# Fitting a small β-sheet to a BON domain

A protein surface rich in arginine, glutamine and asparagine poses an awkward chemical problem. Its flexible, polar side chains are already well served by water, so a binder must replace the hydrogen bonds it displaces while covering what little hydrophobic surface there is. This was the situation on a BON domain-containing protein from an unclassified member of the Bdellovibrionales.

The target sequence, possibly one domain of the full protein: MKKTYTRLEINQMVRRNLQANCIDLTQVNYSSSLRTIRLYGRLVKNTGKDLVIKEIENIMRVLQAIPGIMDITFDLDNWNISAGSITPKGSKKKDEKKKEENAHKEPNTMPDDLE

The starting design, a 94-residue minibinder: MFDLLEILEENLVPFNGGAVELSFKIENYEFQAFLYEFKDKNGKIKYFIEYEVEAKNEKGEIFLAATERFLYDKEVTYKDFIKFFADFVKRILQ

The predicted pose of the binder on its target:
């Protein structure tokens, strides 16, 4: 009924989209079925610059427009992408080490602070 | 083999941004290749190549799916790309 692209044709469309957005193709992987696309690995630009959210939104929009595709799964090392949310993944250790304290991490650093 | 090289040369499809693609189908095998010239973070020109193959049995089930990727610091000409892709095709069909 609707035109069905082969898995390789879908991969070709994904690759074209990523290349058009200057993505470093050595760091990102993609796999597809007739109805789904999965991106995994790292999504970074060839120049070493970070993507901005608008660029990620554009990538998503073009992939969603591929006929027959019903779902796009992002399993990226450097981005959290879910319905309505696009946020960068930092190092988990860095995210946990915000200046704002967790309640009980610093209280026993200086048991006696008299000279 | 020259016949394969000549067929591939006729099917070279330039793509914008310095990229070029090749496709080749034979029997139940489908092959694709992609060559892309770009500048990396240090301003150095690099050449990225990706090959893909998929083959299906008589039931339509995929029994081969492979991807190979290469990154070159020196120029990859269209002739080089076509020869490399032809070599990949031959290796898979052995």
């Amino acid at each position: 009924m609707k035109k069905t692209y082969t898995r390789l044709e879908i991969n070709q469309m994904v690759r074209r989209n990523l290349q058009a957005n200057c993505i470093d193709l050595t760091q990102v992987n993609y796999s597809s079925s007739l109805r789904t696309i999965r991106l995994y690995g790292r999504l970074v630009k060839n120049t070493g610059k970070d993507l901005v959210i608008k660029e990620i939104e554009n990538i998503m929009r073009v992939l969603q427009a591929i006929p027959g595709i019903m779902d796009i799964t992002f399993d990226l090392d450097n981005w959290n992408i879910s319905a309505g949310s696009i946020t960068p993944k930092g190092s988990k250790k860095k995210d946990e080490k915000k200046k704002e304290e967790n309640a009980h991490k610093e209280p026993n650093t200086m048991p006696d602070d008299l000279e | 083999m020259f016949d394969l090289l000549e067929i591939l040369e006729e099917n070279l499809v330039p793509f914008n941004g310095g990229a070029v693609e090749l496709s080749f189908k034979i029997e139940n095998y489908e092959f694709q290749a992609f060559l892309y010239e770009f500048k990396d973070k240090n301003g150095k020109i690099k050449y990225f190549i990706e090959y893909e193959v998929e083959a299906k049995n008589e039931k339509g089930e995929i029994f081969l799916a492979a991807t190979e990727r290469f990154l070159y610091d020196k120029e990859v000409t269209y002739k080089d790309f076509i020869k490399f892709f032809a070599d990949f095709v031959k290796r898979i069909l052995q």

All structures and outcomes here were computed, so the effects are plausible predictions that no experiment has checked.

The starting binder laid five strands against a target helix and its neighboring strand and loops. Binder E21, E50, E52 and E54 formed salt bridges with target R7, R15 and R16, while binder F34 and F48 covered target L25. A script chose the mutations, and each candidate was compared with the best design so far, called the template.

## F to I at position 15 and L to Q at position 64

The first candidate combined these mutations and came out ahead in the prediction. Binder F15, on the first strand, had rested against target R16 and Q19, whereas the smaller I15 only grazed them. Position 64, on the fifth strand, had no persistent contact with the target before or after. The contacts did not explain the gain, and neither mutation could be credited alone. Both entered the template.

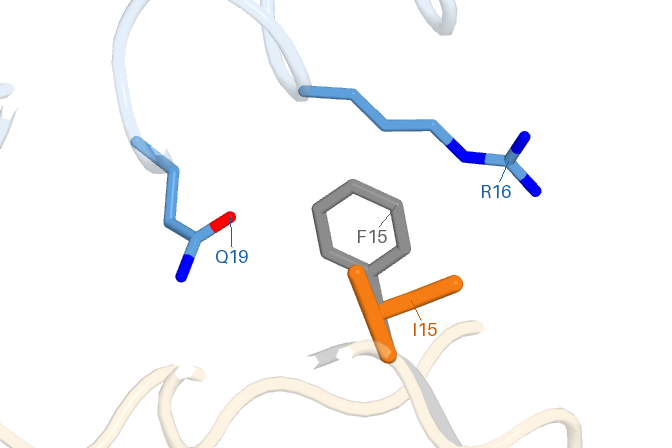
F to I at position 15 beside target R16 and Q19, with the old binder laid onto the new pose; close-ups show the old side chain in gray, the new one in orange and target residues in blue. Here and below, any dashes link polar atoms that lie close in one sampled model; only those that persist from model to model count as bonds in the text.

## L to V at position 71

Shortening L71 to valine was predicted to be harmless. On the fifth strand, the leucine had leaned on target T26, which valine scarcely reached. That small contact apparently contributed little, and the template kept L71.

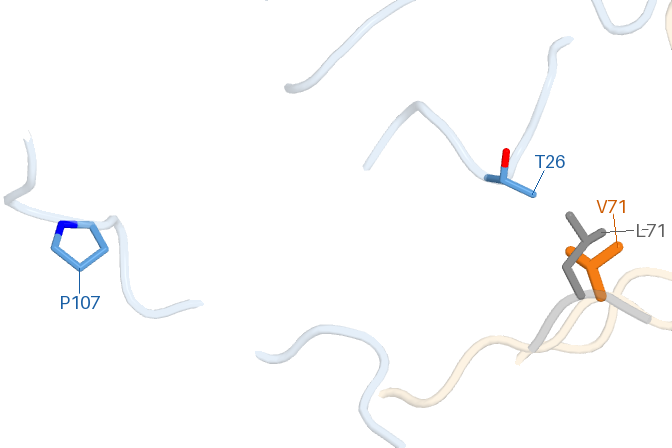
L to V at position 71, with target T26 and P107.

## F to R at position 38

With arginine in place of F38, predicted affinity fell. The phenylalanine, on the third strand, had lain against target N46. Arginine instead formed a salt bridge with target D24, and the backbone hydrogen bond between binder K41 and target N46 disappeared. An exposed ion pair was probably poor compensation for losing this hold on the target's loop. F38 stayed.

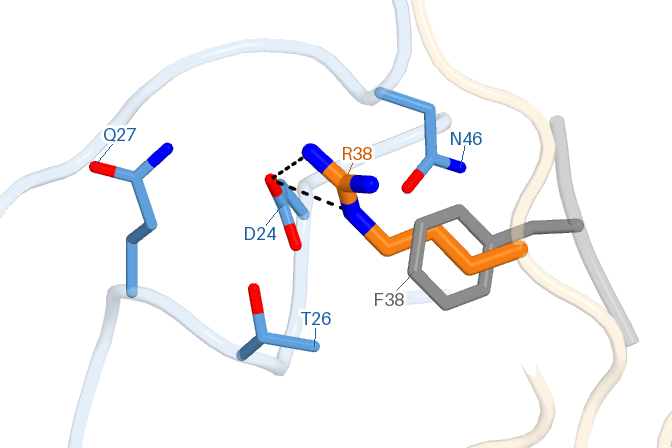
F to R at position 38 with target D24, T26, Q27 and N46, the old binder laid onto the new pose.

## F to P at position 31 and F to N at position 70

This pair was far inferior by the score, and the binder could no longer be placed reliably on the target. Binder F31 had only brushed target L8, and F70 had made no lasting contact, so damage to the binder's own fold was a plausible cause. Proline removes a backbone hydrogen-bond donor from a strand, and asparagine is a poor substitute for a large hydrophobic group. Either could have been responsible, and neither was kept.

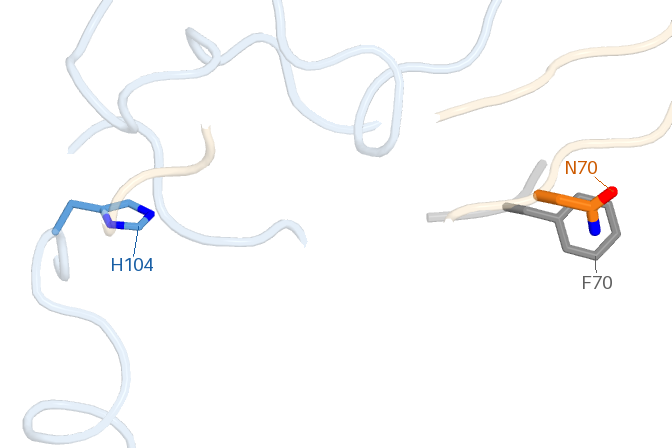
F to N at position 70, with target H104.

## F to V at position 34

Valine at position 34 was predicted to diminish binding greatly. From the third strand, binder F34 had spanned target R15, Q19 and L25, but valine reached only R15. The binder shifted, and its K41 lost the backbone hydrogen bond to target N46. The ring seemed to fill a space between the target's helix and loop that a small hydrophobic group could not, so it was retained.

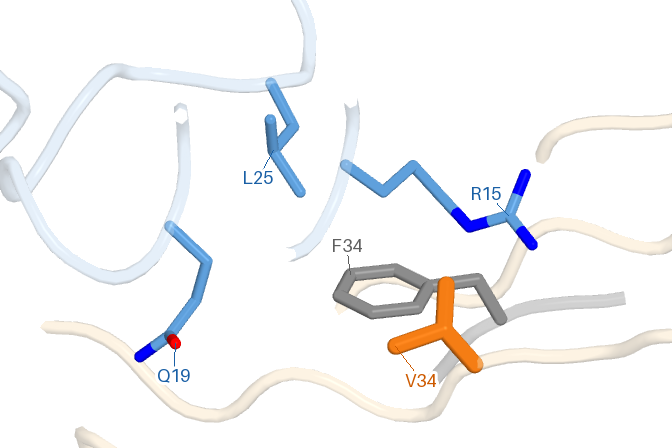
F to V at position 34, with target R15, Q19 and L25.

## E to D at position 54

Trimming E54 to aspartate was predicted to boost binding. Both versions of this fourth-strand residue formed a salt bridge with target R7 and lay against target L8, although the binder settled into a different position. The shorter acid may have allowed a better fit, or given up less flexibility on pairing with arginine. D54 joined the template.

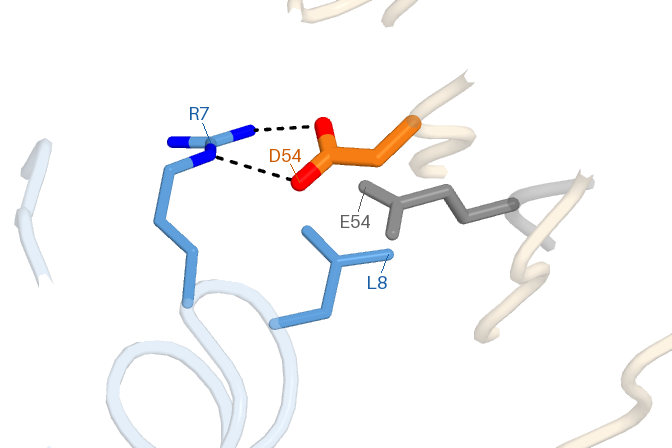
E to D at position 54, with target R7 and L8.

## D to W at position 54

Tryptophan at the same position came out far behind in the prediction. It pressed against target R7, L8 and N11 but could not form the salt bridge. The binder moved, and its E21 lost a hydrogen bond to target Q12 along with close contact with Q12 and R16. Lost charge and added bulk probably both mattered, and D54 remained.

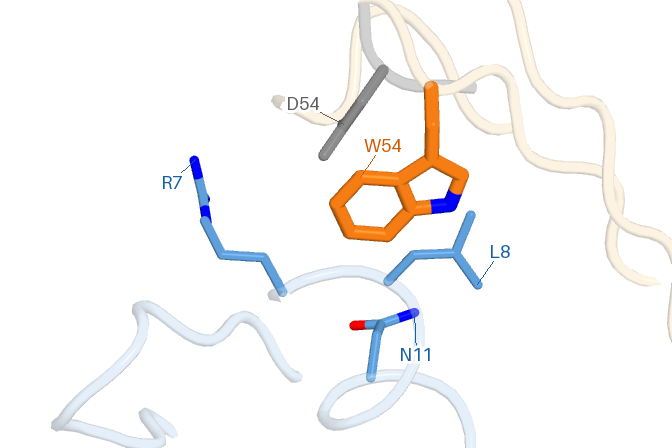
D to W at position 54, with target R7, L8 and N11.

## N to Y at position 42

Replacing N42 with tyrosine left predicted affinity essentially unchanged. Neither side chain in this binder loop engaged the target consistently, so the added ring had no evident partner. The template was unaltered.

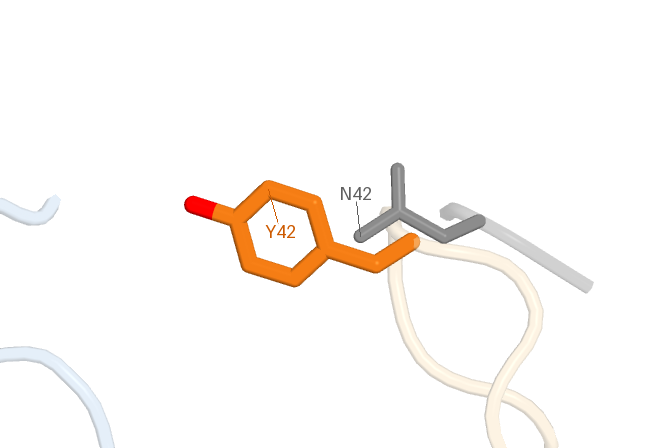
N to Y at position 42, with no target residue near enough to be drawn.

## F to D at position 48 and Y to I at position 72

Together these mutations were predicted to be very harmful, leaving no dependable model of the complex. Binder F48, on the fourth strand, had covered target L25 and T26, while Y72, on the fifth, had no regular target contact. Burying an acid against leucine would be costly, which made position 48 the natural suspect, though an effect of I72 on the fold could not be excluded. Both were discarded.

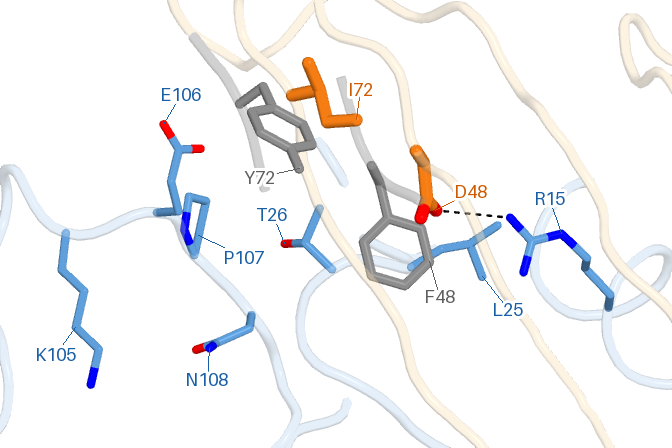
F to D at position 48 and Y to I at position 72, with target R15, L25, T26, K105, E106, P107 and N108.

## V to Y at position 53

Tyrosine in place of V53 was neutral by the score. The valine, on the fourth strand, had just skimmed target L8. Tyrosine skimmed both R7 and L8, and binder I62 gained contact with R7. These additions brought no predicted benefit, so V53 stayed.

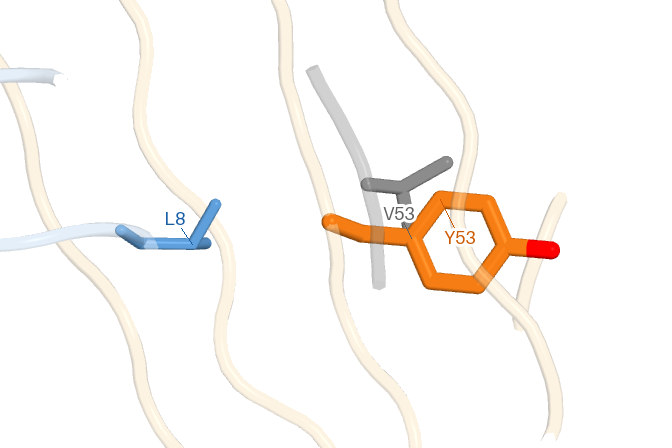
V to Y at position 53, with target L8.

## I to Y at position 15

Predicted affinity fell when I15 became tyrosine. Both residues made only glancing contact with target R16 and Q19, but with tyrosine, binder E21 no longer lay snugly against R16, nor F34 against Q19. The larger side chain may have disturbed how the sheet sat on the helix. The template kept I15.

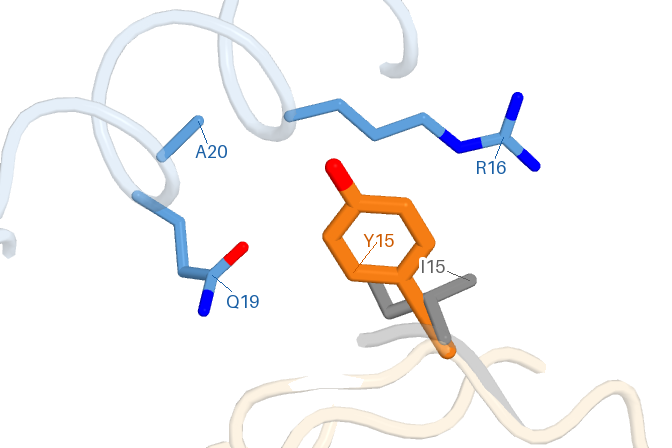
I to Y at position 15, with target R16, Q19 and A20.

## Y to H at position 36 and Y to D at position 51

This candidate finished far behind in the prediction, with no trustworthy binding arrangement. Binder Y36, on the third strand, had rested on target Q19 and hydrogen-bonded to target N46. Y51, on the fourth, had no stable target contact and may have supported the binder's core, where aspartate would fit badly. The two effects could not be separated, and neither mutation was adopted.

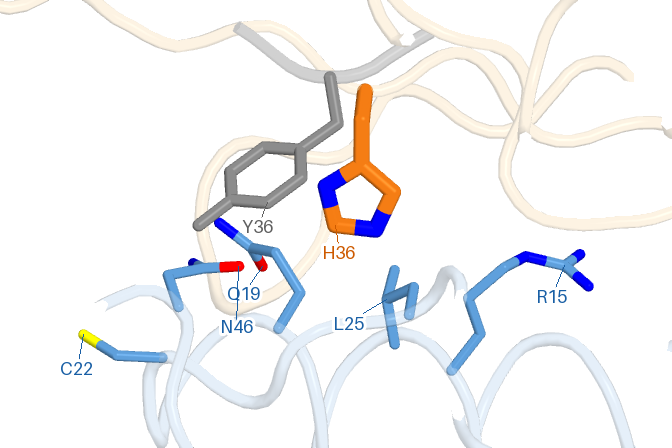
Y to H at position 36 with target R15, Q19, C22, L25 and N46, the variant laid onto the earlier design's pose.

## N to G at position 16 and Y to Q at position 36

These two mutations together were superior by the score. Glycine preserved the first-strand hydrogen bond to target Q19, which used the binder's backbone and needed no side chain. Q36 gave up tyrosine's hydrogen bond to target N46 and only lightly touched Q19, L25 and N46. Elsewhere, binder A19 came into contact with target Q19, and binder E50 with target Y30.

Smaller residues may have let the sheet sit closer, although neither mutation was tested alone. The result also showed that tyrosine was dispensable at position 36 in this setting. Both mutations passed into the template.

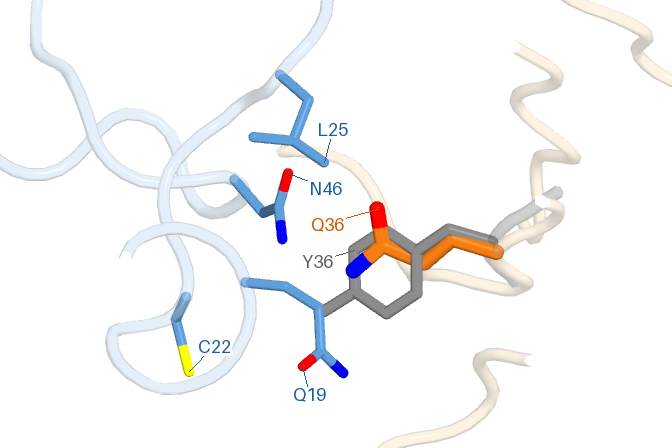
Y to Q at position 36, with target Q19, C22, L25 and N46.

## A to F at position 19 and F to V at position 38

This combination was predicted to diminish binding. On the second strand, binder F19 kept alanine's contact with target Q19 and added L25, while V38 was left only marginally near target D24, T26 and N46. Binder K25 gained a salt bridge with target E9, and Q36 gained hydrogen bonds to target Q19 and the backbone of I23.

However, binder G16 and G17 lost their backbone hydrogen bonds to Q19, and I15 lost the contact it had by then made with target R16. Crowding by F19, a weaker grip from V38, or both could have outweighed the gains. The template stood.

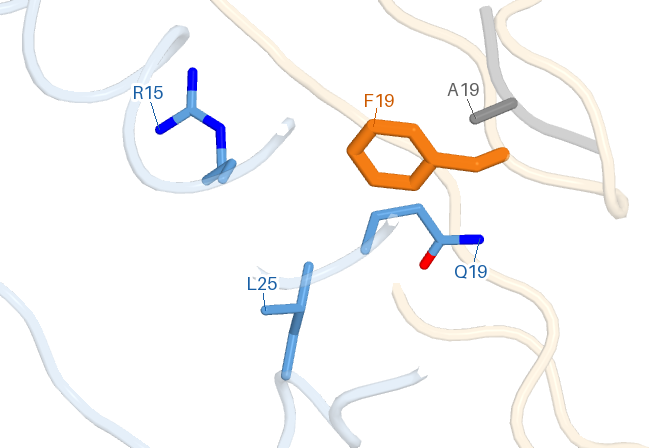
A to F at position 19, with target R15, Q19 and L25.

## E to Q at position 21 and L to M at position 71

Predicted affinity fell steeply with this pair, and the binder's placement became uncertain. On the second strand, E21 had hydrogen-bonded to target Q12 and formed a salt bridge with target R16, which neutral glutamine cannot do. Binder L71, against target T26, had earlier tolerated valine. The lost charge was therefore the likelier cause, though methionine was never tested alone. Neither mutation was kept.

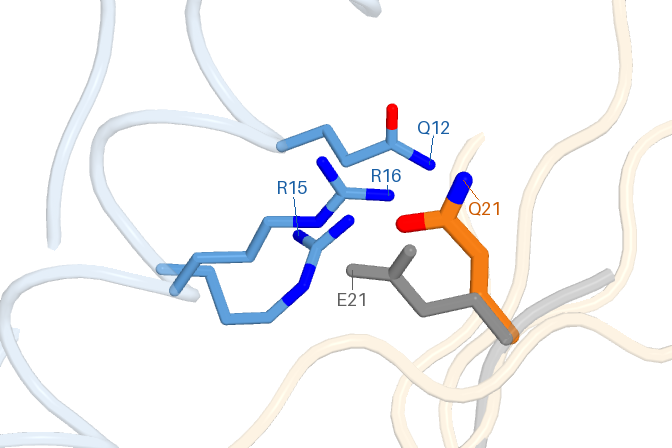
E to Q at position 21 with target Q12, R15 and R16, the variant laid onto the earlier design's pose.

## D to S at position 54

Serine at position 54 was inferior by the score. It kept the contact with target L8 but lost the salt bridge to R7. Both uncharged replacements, small and large, had thus trailed aspartate, suggesting that the charge mattered and compactness alone was insufficient. D54 was retained.

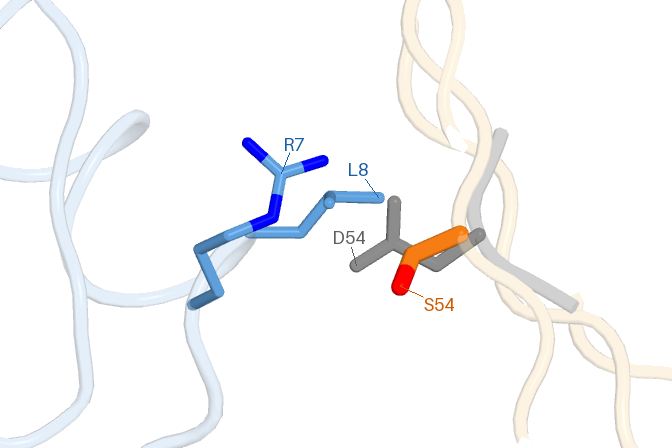
D to S at position 54, with target R7 and L8.

## The final design

The best design carried five mutations: F to I at position 15, N to G at position 16, Y to Q at position 36, E to D at position 54 and L to Q at position 64. It came out far ahead of the starting design in the prediction, with a confidently modelled interface.

Its sequence: MFDLLEILEENLVPIGGGAVELSFKIENYEFQAFLQEFKDKNGKIKYFIEYEVDAKNEKGEIFQAATERFLYDKEVTYKDFIKFFADFVKRILQ

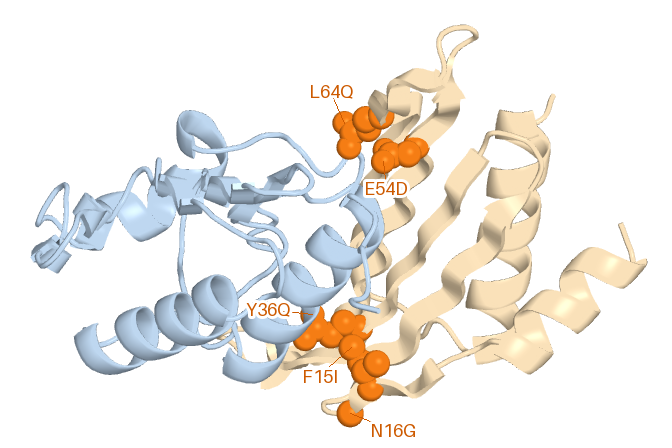
The whole final complex, with the target in pale blue, the binder in pale orange and side chains that differ from the start as orange spheres.

## What this target wants from a binder

The predictions favored acids facing the target's arginines. The clearest case was binder position 54 opposite R7, where aspartate beat glutamate, serine and tryptophan. Binder E21 opposite R16 also appeared important, on the evidence of a double mutation. Binder E50 and E52 paired with target R15, and Q32 and R69 supplied hydrogen bonds, but none of those four was varied.

The modelled interface also favored a broad ring at binder position 34, across target R15, Q19 and L25. F38 beside target N46 was preferred to arginine, and F48 over target L25 and T26 was probably valuable too. Near target Q19, the favored combination was compact: binder I15, G16, A19 and Q36, with backbone hydrogen bonds from G16 and G17. Positions 42, 53 and 71 tolerated the single substitutions tried.

The predictions argued against removing the tested acids, shrinking F34, adding bulk at position 15, or trading backbone hydrogen bonds for new side-chain contacts. Less directly, they warned against replacing strand aromatics with proline or small polar residues where those rings might support the binder's fold.